# Side chains at a nanobody's interface with CysO-cysteine peptidase

The target, CysO-cysteine peptidase from Actinomycetota: MLRIDRSIYDQIVAHARRDHPDEACGVVAGPEGSDRPERFVEMINAERSPTFYRFDSLEQLKVWREMDDNDEEPVVIYHSHTATEAYPSRTDISYASEPGAHYVLVSTRDSDTVEFRSYRIVDGEVTEEPVQVTGGDRGGQ

The starting binder, a 113-residue nanobody: EVQLVESGGGVVQPGGSLRLSCVASRIDISLYPMAWYRQTPGNQRDWLATIFPNGIEYYADSVKGRFTVSRDNAKNTVYLQMNSLRPEDTALYYCRDGEYGYWGQGTLVTVSS

Backbone model:
Amino acid sequence: MLRIDRSIYDQIVAHARRDHPDEACGVVAGPEGSDRPERFVEMINAERSPTFYRFDSLEQLKVWREMDDNDEEPVVIYHSHTATEAYPSRTDISYASEPGAHYVLVSTRDSDTVEFRSYRIVDGEVTEEPVQVTGGDRGGQ
Amino acid sequence: EVQLVESGGGVVQPGGSLRLSCVASRIDISLYPMAWYRQTPGNQRDWLATIFPNGIEYYADSVKGRFTVSRDNAKNTVYLQMNSLRPEDTALYYCRDGEYGYWGQGTLVTVSS
């Protein structure tokens, strides 16, 4: 189960919608071992495309060092899909390198519907998990 | 393994048109996004256009209104119609599948007088 504050949930959705039709991406950091997404970090999609995402290498290095310096880890790794469902592609699965993270996808294919899903990706196996938004409800799915 | 083969490149004058083709093997293009990219020497491949299974098309600002992506599912082929070509469109053009991320070998387009 992913437990996520409404404010962070809203920031992920807003980033995905703002960058449409480019795929948006980023992380939510939290204290090591806590499983609590606490610090939203919007990141650059180095692909700048509606089909794939890739973290900018220099930004990724900076963000991961910052987490390490703060005794944090990536609790959520998110990206968006712009015309397909919120489910990871074979490419997304192959690049999933943080088995302890929650992999969140937001689909912006329908501007009237929030399609926000969370997955565990471990050794190439994908499992969907429930999402619980805390601190209010703004129509999450 | 997935194979993508681009063709239709050549030499054309400014203002001219070309139609590129990408024939796919061992992937059903009706199920996955298909994209076109281009590359100039010493630079990264730049995304140009994507066509999705539901028919939605997206274009980079640099080609919007001049290039059109399309597909023929029966031939397992993706097309890029390039109109109003400019010297800066000179590049190696690639197709890429949106599921597995494979690339074709590319087809060269040269726009010169």

The site comprised target loop residues H20–D22, E47–F52, T82–T84 and S89, plus helical R90 and T91. Numbering runs sequentially along each chain, without an antibody scheme. All structures and binding outcomes here were computed, not measured.

## CDR2 and the target's loops

Round 1 tried Y58F/Y100V. Binder Y58, in CDR2, hydrogen-bonded to target H20 and the T82 backbone and lay against P21 and P50; Y100, in CDR3, rested on target R90. The variant showed greatly reduced predicted binding. No reliable pose emerged, leaving each swap's role unclear.

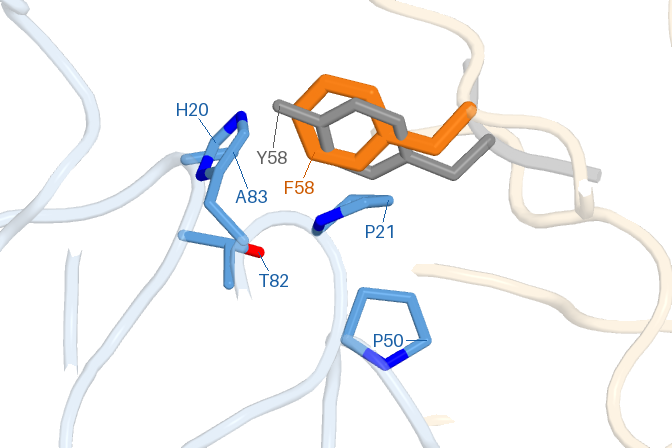
Y58F beside target H20, P21, P50, T82 and A83, with the old side chain gray, the new one orange and target residues blue. Dashes in these pictures mark polar contacts in a single prediction; only those that persist from model to model count as bonds in the text.

Round 2 made P33G/Y58I/G98Q. Alongside Y58, it changed P33 in CDR1, which grazed target T51 and T84, and G98 in CDR3, which grazed target T51, F52 and S89. The model had it binding far more loosely, without a settled pose. Losing the ring at 58 or crowding position 98 could have explained this.

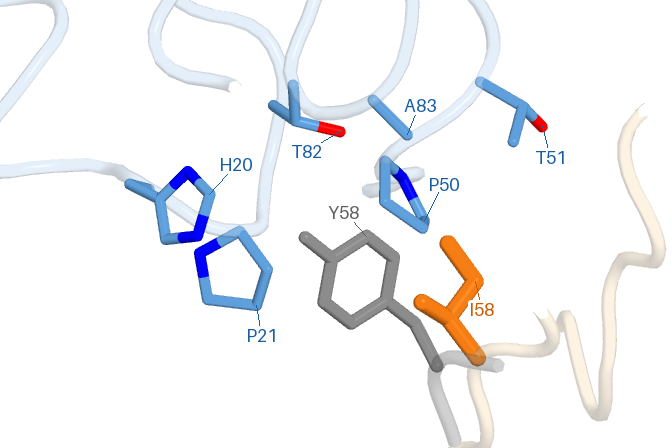
Y58I near target H20, P21, P50 and T82.

Round 3 introduced Y32D/T50V/I56V. Y32 in CDR1 had no steady contact; in CDR2, T50 hydrogen-bonded to target T51 and I56 touched target A83. These swaps were expected to raise affinity greatly, and the design became the current lead. V50 now met target P50, V56 kept A83, and D32 had no stable partner. Binder P33 settled on target T51, W47 traded target S49 for P21, and D46 gained a salt bridge to target R48. Nonpolar valine plausibly suited the proline ring, though no swap was isolated.

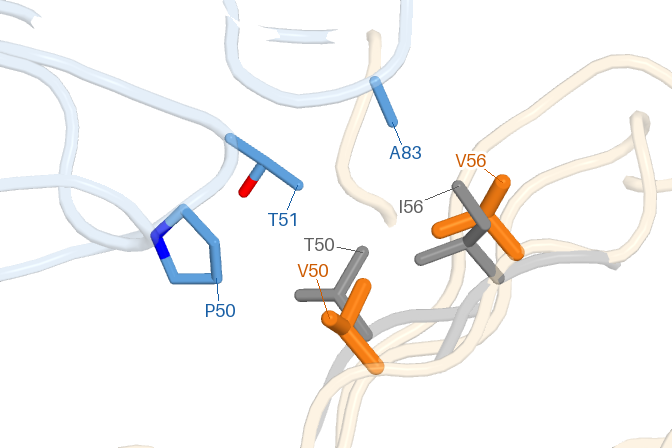
T50V and I56V with target P50, T51 and A83.

Round 4 tested V56L/Y58E. V56 touched target A83, while Y58 now contacted target H20, P21, T82 and A83, retaining its bond to the T82 backbone. I'd call this a heavy loser for predicted binding. No convincing pose formed, perhaps because a charged carboxylate was a poor substitute for a broad ring.

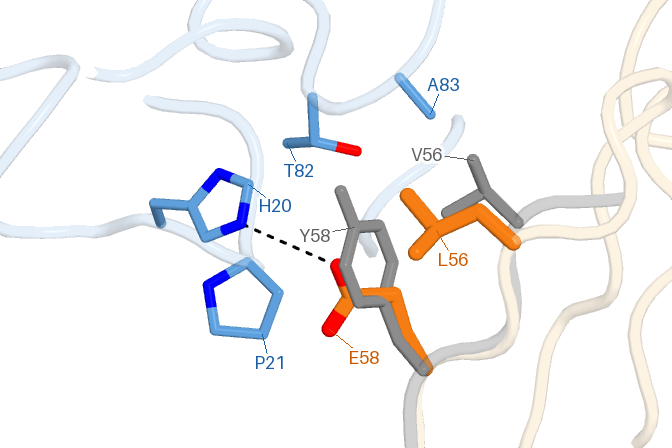
Y58E and V56L near target H20, P21, T82 and A83.

Round 5 combined Y58K/Y100W, replacing that same ring and the tyrosine that now hydrogen-bonded to target R90. The modelled interface became much weaker, with no dependable pose. Flexible, charged lysine may have covered the patch poorly, or tryptophan may have been too bulky.

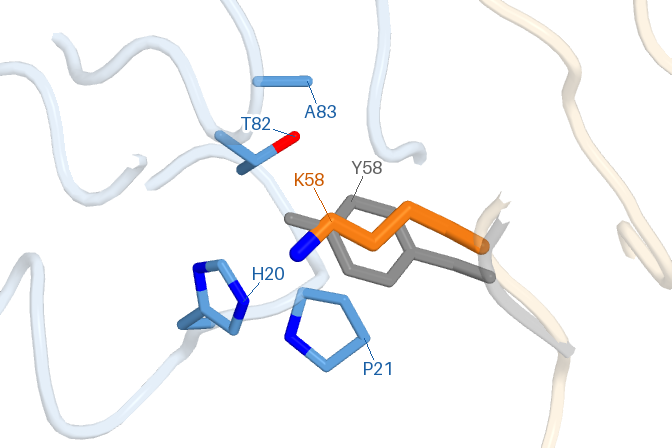
Y58K beside target H20, P21, T82 and A83.

## Around target P50

Round 6 paired V50T/E99L. V50 lay on target P50, and E99 in CDR3 hydrogen-bonded to the target's R90 backbone and, through its own backbone, to T91. Much weaker binding was computed. The pose was uncertain, but both swaps altered polarity: threonine added a hydroxyl near proline, and leucine lacked side-chain hydrogen bonds.

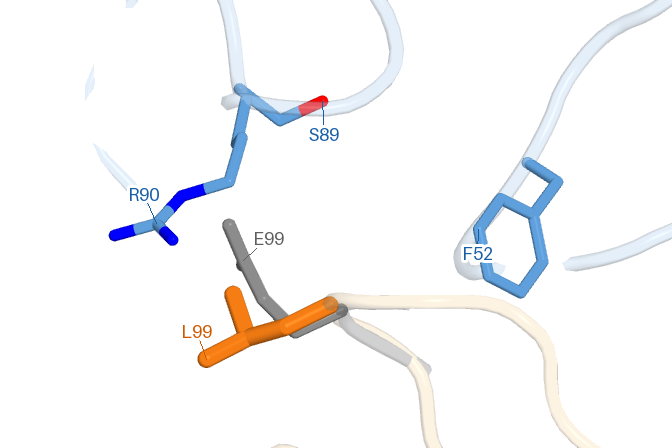
E99L laid onto the current lead's pose, near target F52, S89 and R90.

Round 7 tried S30D/L31D/V50T. The two CDR1 residues had no steady contacts, while V50 touched target P50. This variant showed sharply reduced predicted binding. T50 regained its hydrogen bond to target T51, but the P33, W47 and D46 gains of round 3 vanished. That reversal suggested position 50 influenced how the binder sat, although the added negative charges might also have hurt.

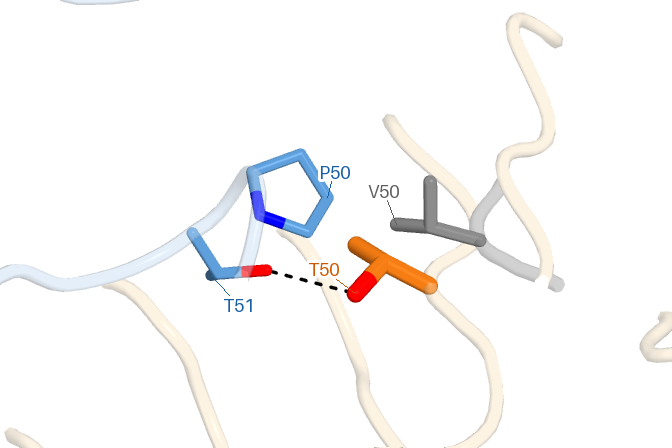
V50T with target P50 and T51.

Round 8 made Y58F alone, removing the hydroxyl from the ring that lay on target H20, P21, T82 and A83 and bonded to the T82 backbone. It was predicted to bind more tightly and became the current lead. F58 lost the bond, kept those neighbours and added target P50, so ring packing apparently mattered more than the hydroxyl. Round 1's loss had presumably depended on Y100V or the earlier background.

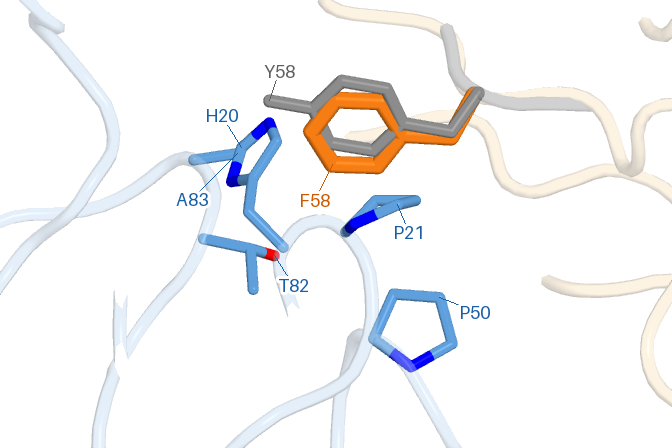
Y58F among target H20, P21, P50, T82 and A83.

## CDR3 and target F52

Round 9 introduced N54V/R96V/E99R. N54 in CDR2 hydrogen-bonded to the target's A83 backbone. In CDR3, R96 formed a salt bridge with target E47 and leaned on target F52, while E99's backbone bonded to target T91. The swaps were expected to lower affinity steeply, and no credible pose remained. Valines could make neither polar interaction, and R99 may have repelled target R90.

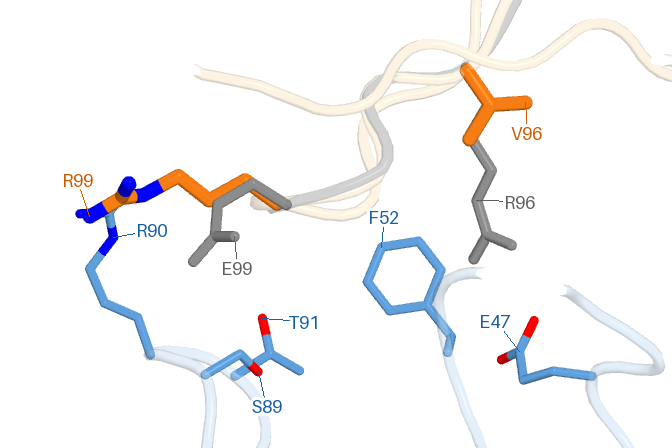
E99R and R96V laid onto the current lead's pose, near target E47, F52 and R90.

Round 10 tested G98A, at a glycine that only brushed target T51 and F52. I'd call it a major loser for modelled binding. A98 pressed on both residues, while binder P33 lost target T51. Even one methyl group may have displaced the neighbouring loop, or glycine's backbone freedom may have been needed. Closer contact had not meant a better fit.

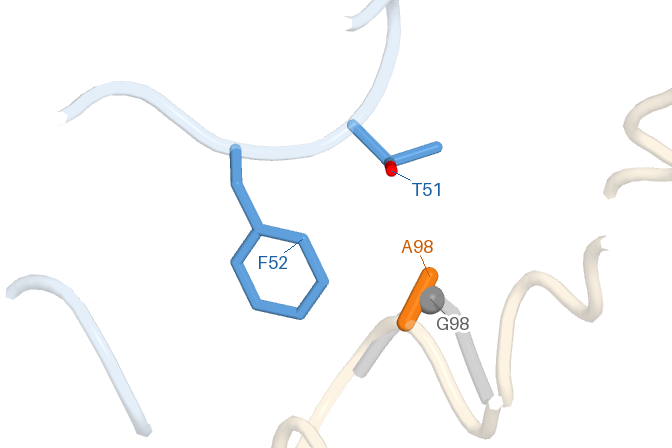
G98A against target T51 and F52.

Round 11 combined V56L/E99Y/G101R. V56 touched target A83, E99's backbone bonded to target T91, and G101 in CDR3 skimmed target F52. The predicted interface became far weaker and lacked a trustworthy pose. All three replacements were larger, so crowding was one possible cause.

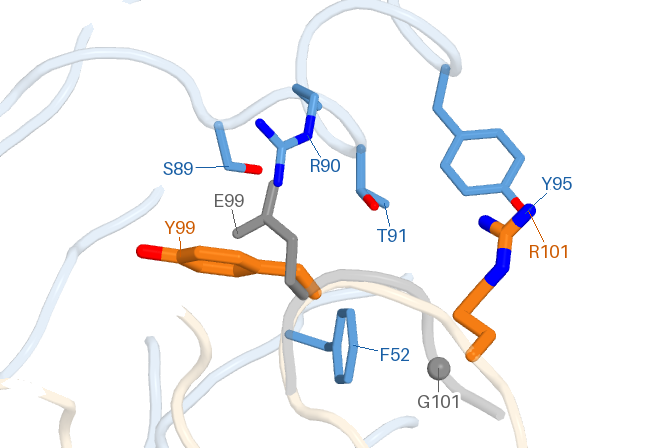
E99Y and G101R laid onto the current lead's pose, near target F52, R90, T91 and Y95.

Round 12 made P33E/D97R/G98E. P33 rested on target T51; D97 and G98 both brushed target F52, and G98 also T51. The calculation gave much weaker binding and no clear pose. Glutamate probably fitted poorly where even alanine had been costly, though the other swaps could have contributed.

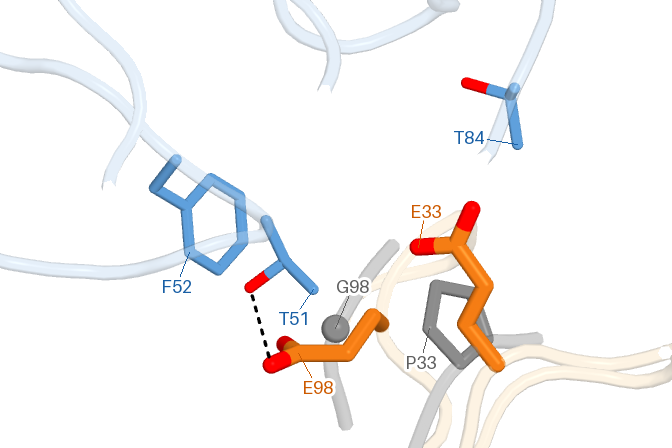
G98E and P33E near target T51, F52 and T84.

## Where CDR2 and CDR3 flank target P50–F52

Round 13 tried V50T/F52Y/E57T, all in CDR2. V50 touched target P50, binder F52 covered target T51, A83 and T84, and E57 had no steady partner. The variant showed heavily reduced predicted binding, without a secure pose. New hydroxyls at 50 and 52 may have been hard to bury.

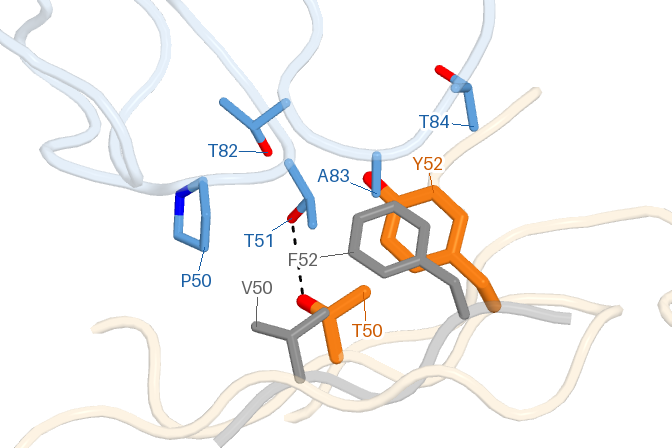
F52Y and V50T near target P50, T51, A83 and T84.

Round 14 paired P53S/Y100V. P53 in CDR2 had no stable contact, whereas Y100 lay on target R90 and hydrogen-bonded to it. The design was modelled to bind more tightly and became the current lead. S53 still had no steady partner, and V100 only grazed target F52, R90 and T91. These contacts did not explain the gain, and neither swap could be credited alone. Both swaps from round 1 were now present, a reminder that background matters.

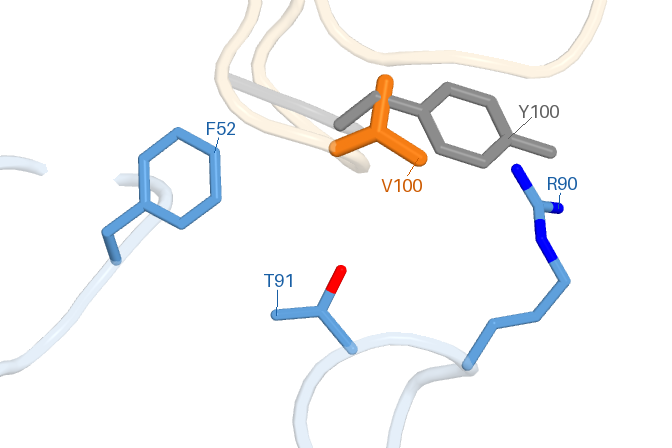
Y100V with target F52, R90 and T91.

Round 15 tested V50R/R96M. V50 sat on target P50, and R96 paired with target E47 while touching target F52. This was expected to lower affinity drastically. No reliable pose was found; arginine was probably too large and polar for position 50, and methionine could not form the salt bridge.

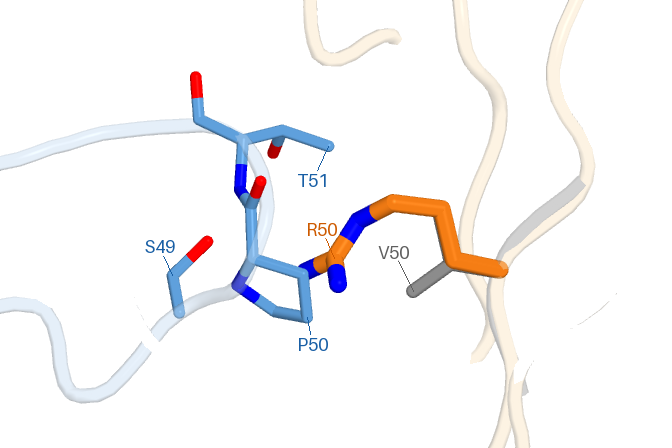
V50R laid onto the current lead's pose, beside target S49, P50 and T51.

Round 16 introduced R96Y/D97F/G101R, replacing the partner of target E47 and two residues that skimmed target F52. I'd call it a severe loser in the predictions. The pose was unresolved, but a lost charge pair and added bulk were both plausible causes.

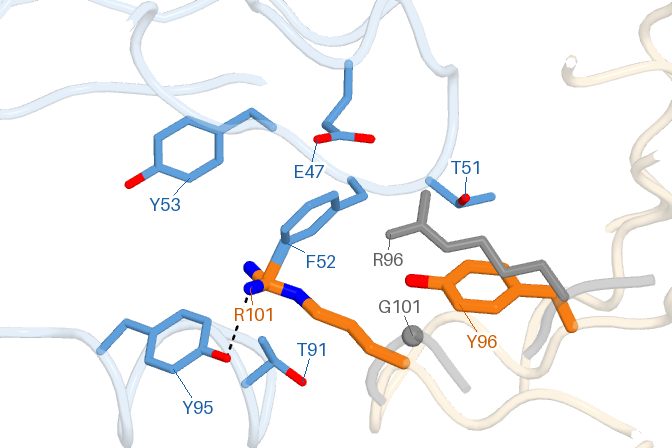
G101R and R96Y near target E47, T51 and F52.

Round 17 made F58T/G98V/V100H. F58 spanned target H20, P21, P50, T82 and A83; G98 lightly touched target T51 and F52, and V100 target F52, R90 and T91. The computed interface became much weaker, with no firm pose. Threonine likely covered too little surface, and valine may have crowded position 98.

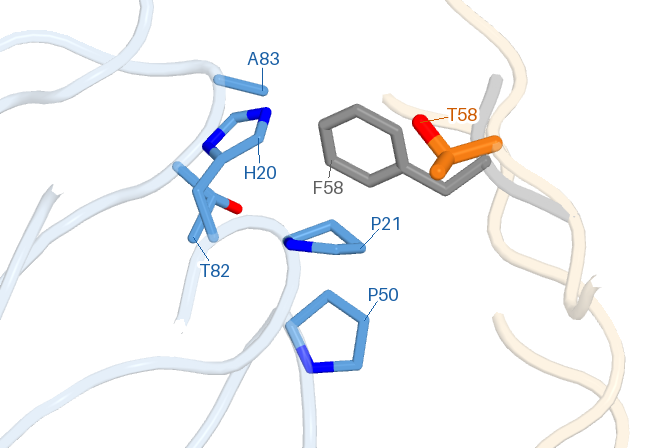
F58T laid onto the current lead's pose, near target H20, P21, P50, T82 and A83.

## The interface as a whole

The best design came from round 14 and carried Y32D/T50V/P53S/I56V/Y58F/Y100V. It was predicted to bind far better than the start, with a confidently modelled interface.

Its sequence: EVQLVESGGGVVQPGGSLRLSCVASRIDISLDPMAWYRQTPGNQRDWLAVIFSNGVEFYADSVKGRFTVSRDNAKNTVYLQMNSLRPEDTALYYCRDGEVGYWGQGTLVTVSS

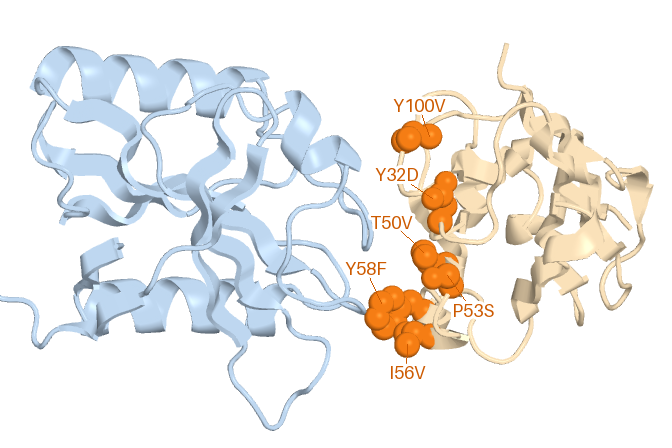
The final complex, with the target pale blue, the binder pale orange and side chains that differ from the start as orange spheres.

The predictions favored a largely nonpolar core: an aromatic ring at binder 58, preferably phenylalanine, over target H20, P21, P50, T82 and A83, with small valines at 50 and 56 against target P50 and A83. Binder P33 and F52 covered target T51, while framework W47, never varied, lay on target P21 and P50 and hydrogen-bonded to D22.

Around that core, the favored design paired binder R96 with target E47 and D32 with target R90. N54 and E99 hydrogen-bonded to the target backbone at A83 and at R90 and T91, respectively. None of these polar residues was tested alone.

The predictions favored keeping glycine at 98, where even alanine was costly. They also argued against non-aromatic residues at 58, polar ones at 50 and replacing R96 or E99, although those warnings came from combined swaps.